Edits to a minibinder directed at a glutaredoxin-like protein from Pezizales

The binder covered a surface of the target, a glutaredoxin-like protein from Pezizales, made up of a small nonpolar patch at the start of a helix, an acidic stretch bearing a phenylalanine, and a loop presenting histidine and arginine. All structures and binding effects, however plausible, were computed rather than measured.

Target sequence: MPLPRLPVHLTFFSRASCALCTNARQILAQAWERRPFEYVEIDVMTTPEKKWKDAYEFDVPVIHVVPTIGKEAMGDITEEGKKLMHRFSVDEVTSVLEEVAKLRREK

Starting sequence of the 84-residue minibinder: GRPLDLSDPRVRRVWEEILERPDLIRDMRREYGPGVTVEELAAVVISMLVDDMARREGLSAEEAYAIKRALADPAVEFVRRVLQ

The predicted pose of the binder on its target:
Amino acid sequence: MPLPRLPVHLTFFSRASCALCTNARQILAQAWERRPFEYVEIDVMTTPEKKWKDAYEFDVPVIHVVPTIGKEAMGDITEEGKKLMHRFSVDEVTSVLEEVAKLRREK
Amino acid sequence: GRPLDLSDPRVRRVWEEILERPDLIRDMRREYGPGVTVEELAAVVISMLVDDMARREGLSAEEAYAIKRALADPAVEFVRRVLQ
């Protein structure tokens, strides 16, 4: 049976010509293969949402992991969300995903 | 590149910290491996130091971004010098 999707949303902030971002993307793919989750990648240099360039132009790669709660705006981080930056392992990503999934509350 | 502008004392303080830490740059090069560019290492150093200052001093996101932008090109040149 396929593994159920974790009730989390992961936003990956990246930019072109970024070796750390390329590595992070591979790590996120491996984490997804362990347990699927909702995933969006935002290029901070080309996104129409200027706030992400202002926040992360010099900080990518960055991920935000939040519980899937209704239809919240993509990319935003909540009080219950977690952020990882620069370099992270498959195990670190998986641990954060599971931690955030446990915080989910049903309404 | 953007020339270094030290008129803002916050930019000057972070710049001085960068200049004092060639060991940090070398350690990060070793940790991140040979695929990481000078530009990427400089960005990580700026990100870490400016975000730490922003936390301590309560800087807004806009203030932190302005400091990072002021240091981006000078930091690349310094990292290049440290590593070569």

Helices 2, 3 and 4 of the binder, together with the loop preceding helix 3, faced the target. Each mutant was made from and compared with the working design, meaning the best sequence up to that point.

(1) The sequence containing M48I was predicted to bind the target more tightly. In helix 3, methionine and isoleucine alike only grazed target H86, so the contacts did not explain the gain. The edit entered the working design.

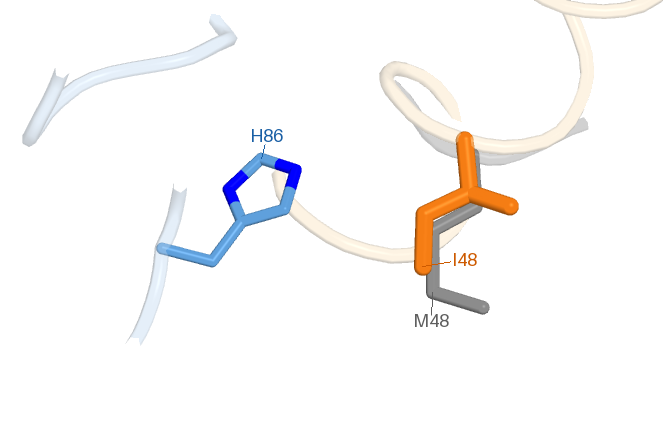
M48I beside target H86, with the old side chain in gray, the new one in orange and the target residue in blue. Only one of the repeated predictions is pictured each time, with dashes for its possible hydrogen bonds; the discussion ignores those that don't recur across predictions.

(2) With V36Y, E40F and V44Q, the binder was expected to bind far less tightly. Binder V36 had rested on target L20 and V44 on target H86, while E40 had lain against target C18 and A19, hydrogen-bonding to the A19 backbone. The mutant could not be placed reliably and was discarded. Phenylalanine cannot make that bond, and every edit added bulk, but their effects were inseparable.

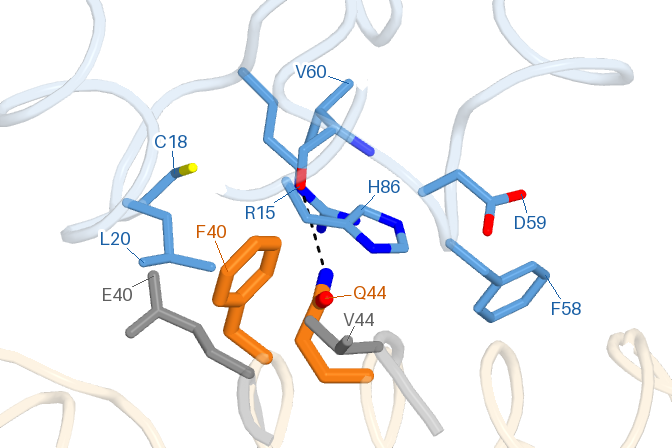
E40F and V44Q among target residues including C18, L20, D59 and H86.

(3) The complex with the binder bearing Y65R was modelled as far looser. In helix 4, Y65 had lain across target D54, E57 and F58 and hydrogen-bonded to E57. Arginine gave no dependable binding arrangement and was dropped, suggesting that positive charge could not replace the aromatic ring even beside acidic residues.

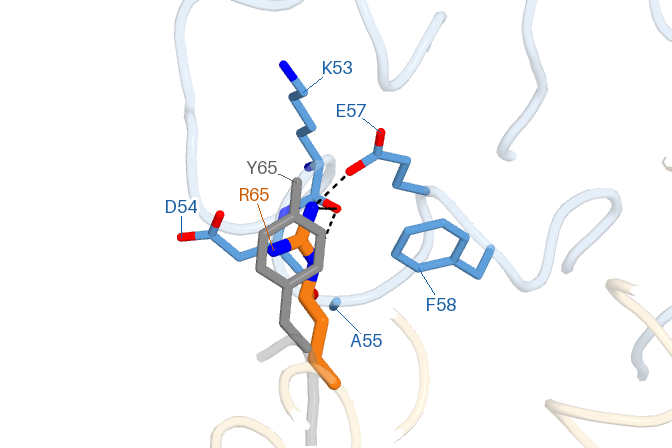
Y65R with target K53, D54, A55, E57 and F58.

(4) Predicted affinity following R69L turned out about the same. Leucine in helix 4 leaned on target F58 as arginine had, so a hydrocarbon chain apparently sufficed for that contact. The working design kept R69.

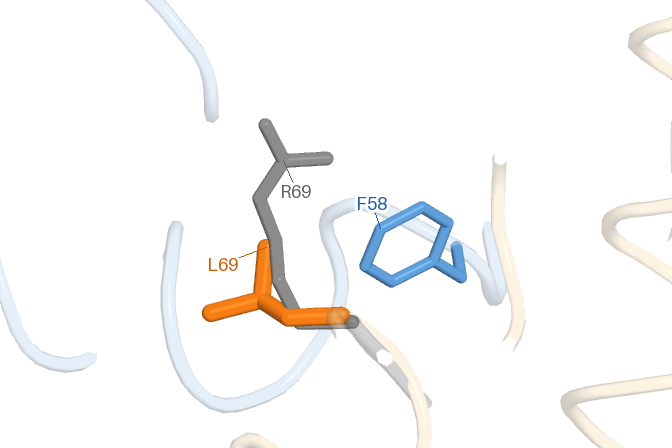
R69L beside target F58.

(5) The sequence containing S47N was computed to bind far more loosely. From helix 3, S47 had fitted against target D59 and hydrogen-bonded to it and to target H86. The mutant yielded no trustworthy complex and was set aside. Asparagine, although polar, was probably too large for the space.

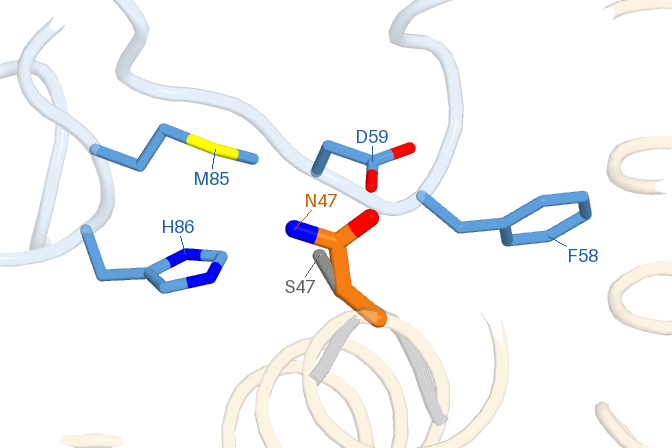
S47N laid onto the earlier design's pose, with target F58, D59, M85 and H86.

(6) With D51N, the binder was expected to bind more tightly. D51 in helix 3 had held a negative charge close to target D59, whereas the similarly sized, neutral asparagine hydrogen-bonded to it. Replacing repulsion with attraction plausibly explained the gain, although binder R69 also acquired a salt bridge to target E57. The edit was carried forward.

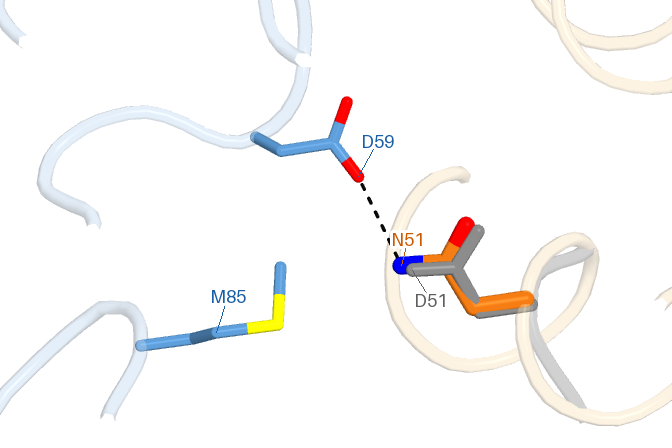
D51N with target D59 and M85.

(7) The complex with the binder bearing S47D was predicted to be far looser. The serine's hydrogen bonds to target D59 and H86 disappeared, and the binder sat differently, with D47 forming a salt bridge to target R35. A larger, negative side chain was presumably unwelcome beside D59. Serine was retained.

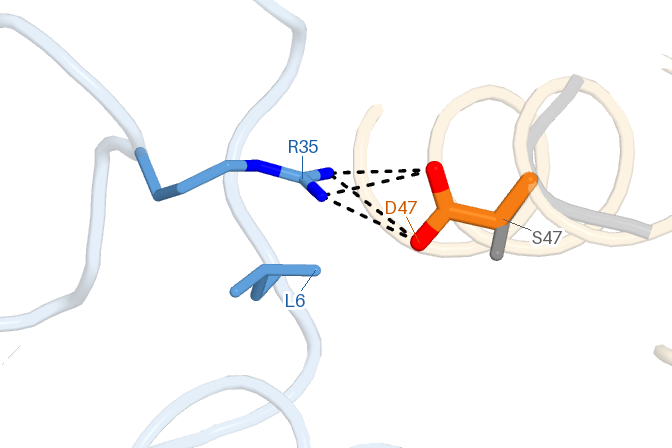
S47D with target L6 and R35, the old binder laid onto the new pose.

(8) Computed affinity following E31T, E40S and S47A turned out far lower. In helix 2, E31's backbone hydrogen bond with target R87 gave way to a glancing contact. Binder S40 touched target L20 but lacked the glutamate's hydrogen bonds to the A19 and L20 backbone. Binder A47 sat against target F58 and D59 without the serine's hydrogen bonds. These polar losses probably mattered, in unknown proportions, and the mutant was dropped.

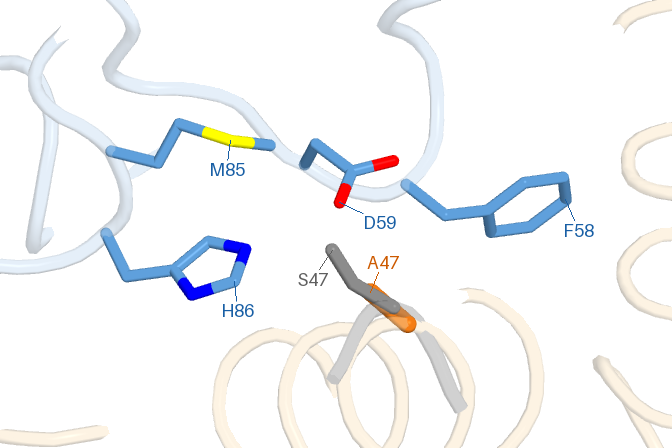
S47A with target F58, D59, M85 and H86.

(9) The sequence containing V36Y, N51R and R69V was predicted to bind far more loosely. V36 had contacted target L20, N51 had hydrogen-bonded to target D59, and R69 had engaged target E57 and F58. No reliable placement emerged, and the edits were discarded. Crowding by tyrosine or arginine was possible, but neither was tested alone.

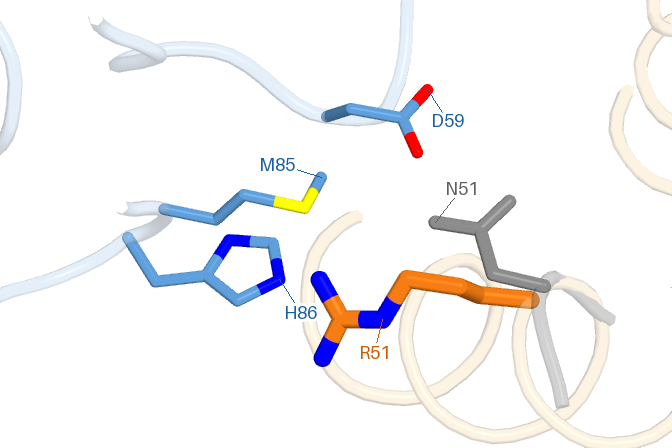
N51R laid onto the earlier design's pose, with target D59, M85 and H86.

(10) With A43I, the binder was expected to bind less tightly. Isoleucine in helix 3 met target F58 as alanine had, while the salt bridge between binder R69 and target E57 was lost. The branched side chain may have nudged the binder from its seat, with that loss as a symptom. The edit was not kept.

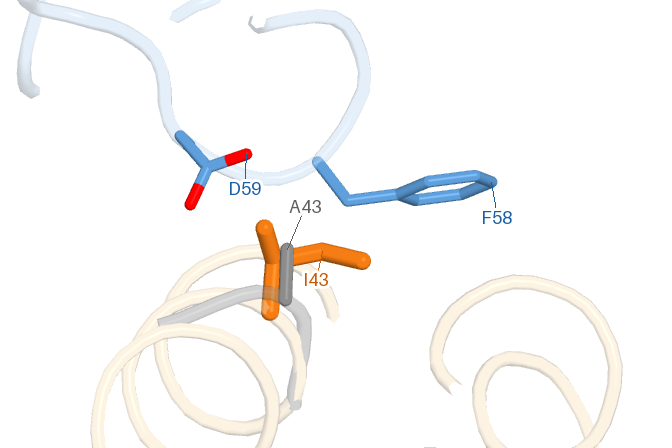
A43I beside target F58 and D59.

(11) The complex with the binder bearing Y32M, V44Y and Y65E was modelled as far looser. Y32 had touched target L20 and R87, V44 target H86, and Y65 the acidic stretch around target F58. The mutant had no well-defined position on the target and was rejected. Glutamate near target D54 and E57 was a plausible liability, although the other edits could also have been responsible.

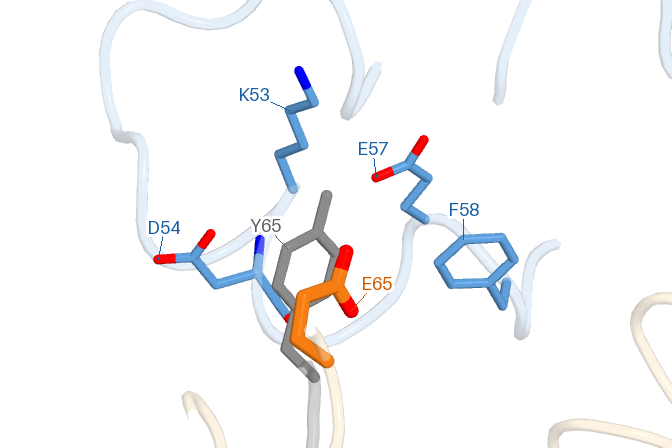
Y65E with target K53, D54, E57 and F58.

(12) Predicted affinity following S47Q turned out far lower. Where serine had linked target D59 and H86, glutamine left no credible binding geometry. As with asparagine and aspartate, the site seemed too confined for a longer side chain, and S47 stayed.

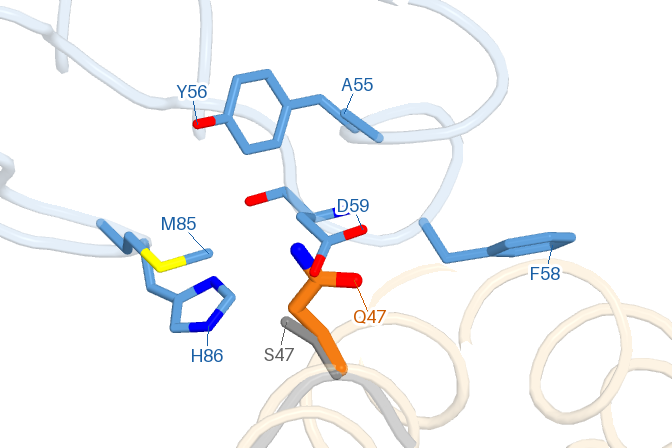
S47Q laid onto the earlier design's pose, among target residues including F58, D59 and H86.

(13) The sequence containing E31V was computed to bind with roughly unchanged tightness. The backbone hydrogen bond with target R87 was replaced by packing against the same residue, apparently an even exchange. The working design retained E31.

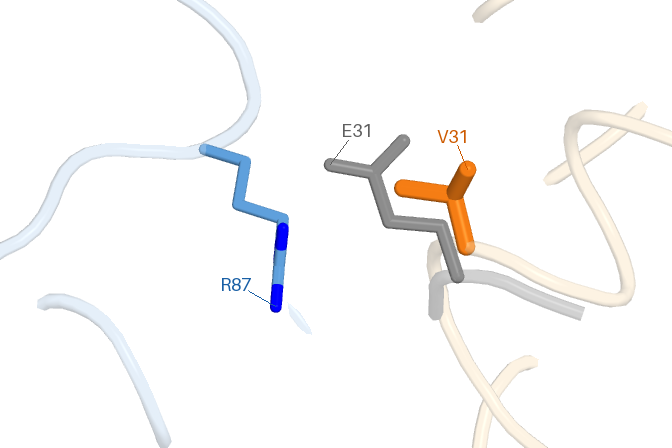
E31V beside target R87.

(14) With E31D, Y32K and V44I, the binder was expected to bind far less tightly. The original residues had together contacted target L20, H86 and R87, whereas the mutant could not be positioned with confidence and was dropped. Lysine may have been repelled by target R87, but its contribution was not isolated.

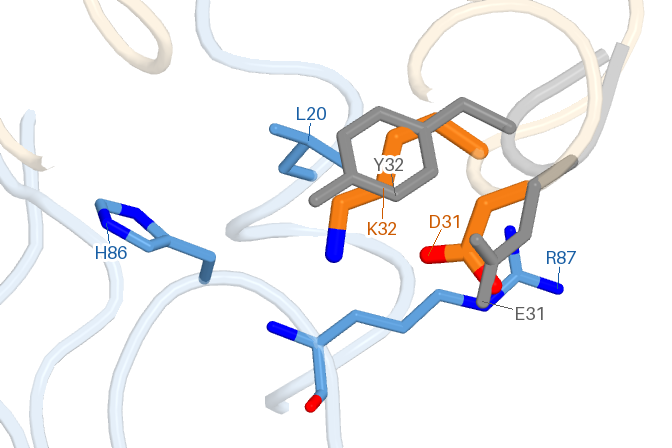
Y32K and E31D laid onto the earlier design's pose, with target L20, H86 and R87.

(15) The complex with the binder bearing R69K was predicted to be about as tight as before. Lysine preserved the contact with target F58 but not the salt bridge to target E57, which suggested that the bridge contributed little. The edit was not adopted.

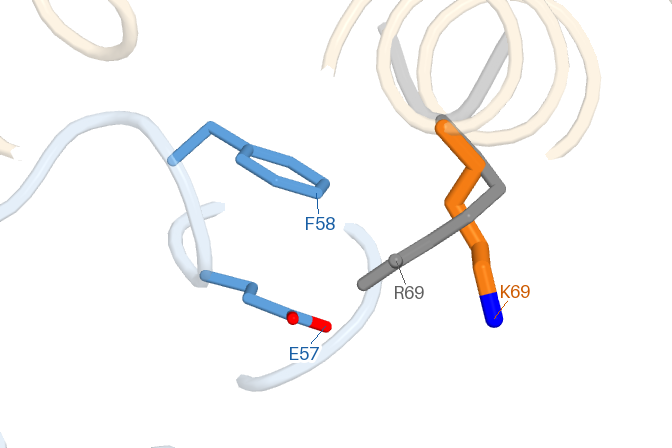
R69K with target E57 and F58.

(16) Computed affinity following L24Y, G35E and A43S turned out higher. In the binder's loop, G35 had scarcely reached target A19, whereas E35 rested on it and hydrogen-bonded to target N23. Binder S43 kept alanine's contact with target F58, and position 24 in helix 2 made no consistent target contact before or after. The new loop contacts offered the most visible explanation, although no mutant separated the edits. All three were carried forward.

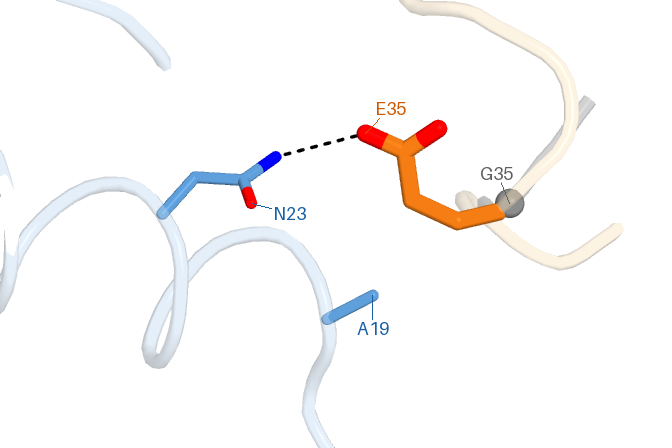
G35E with target A19 and N23.

(17) The sequence containing Y32E was predicted to bind about as tightly. Tyrosine in helix 2 had spanned target L20 and R87. Glutamate gave up L20 but stayed against R87 and formed a salt bridge with it, perhaps offsetting the lost nonpolar contact. Y32 was retained.

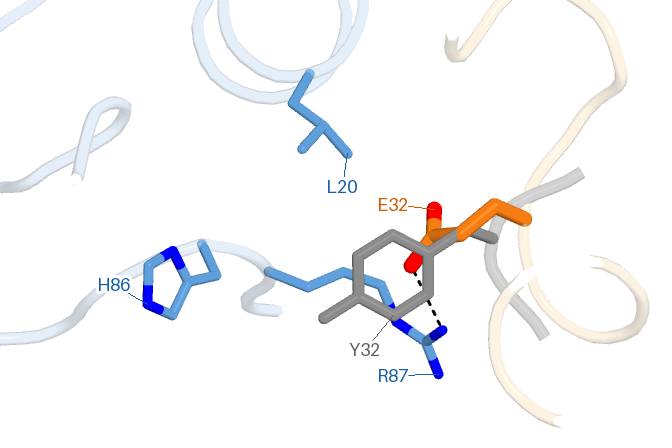
Y32E with target L20, H86 and R87.

The best design overall combined L24Y, G35E, A43S, M48I and D51N. Its interface was modelled with confidence, and it was predicted to bind far better than the starting design.

Final sequence: GRPLDLSDPRVRRVWEEILERPDYIRDMRREYGPEVTVEELASVVISILVNDMARREGLSAEEAYAIKRALADPAVEFVRRVLQ

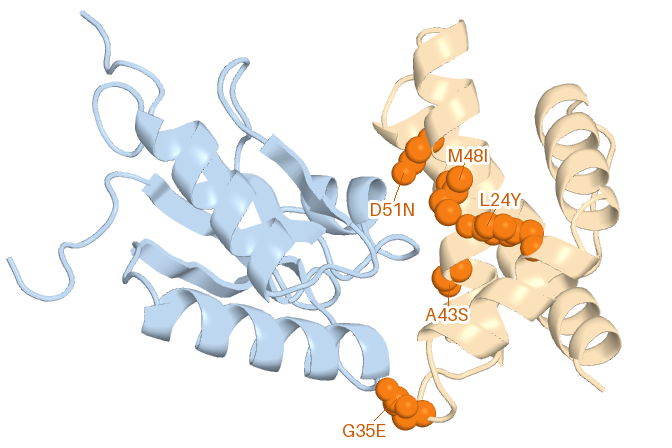
The final complex, with the target in pale blue, the binder in pale orange and side chains that differ from the start as orange spheres.

The predictions favored a binder closely fitted around target F58, D59 and H86. The clearest requirements were serine at binder position 47, small enough to hydrogen-bond to both D59 and H86, and tyrosine at 65, lying across the acidic stretch. Beside target D59, which also paired with binder K68, a neutral amide at 51 was preferred to an acid. Small side chains suited binder position 43, and isoleucine outperformed methionine at 48.

At the target's A19 and L20 patch, the favored design held the backbone through binder E40 and reached target N23 through binder E35. Evidence for these residues, and for binder V36 and V44, came only from combined edits. Binder positions 31, 32 and 69 tolerated single edits that preserved contact with target R87 or F58. The predictions argued against larger side chains at 43 or 47, negative charge beside target D59, and trading the aromatic ring at 65 for a charged side chain.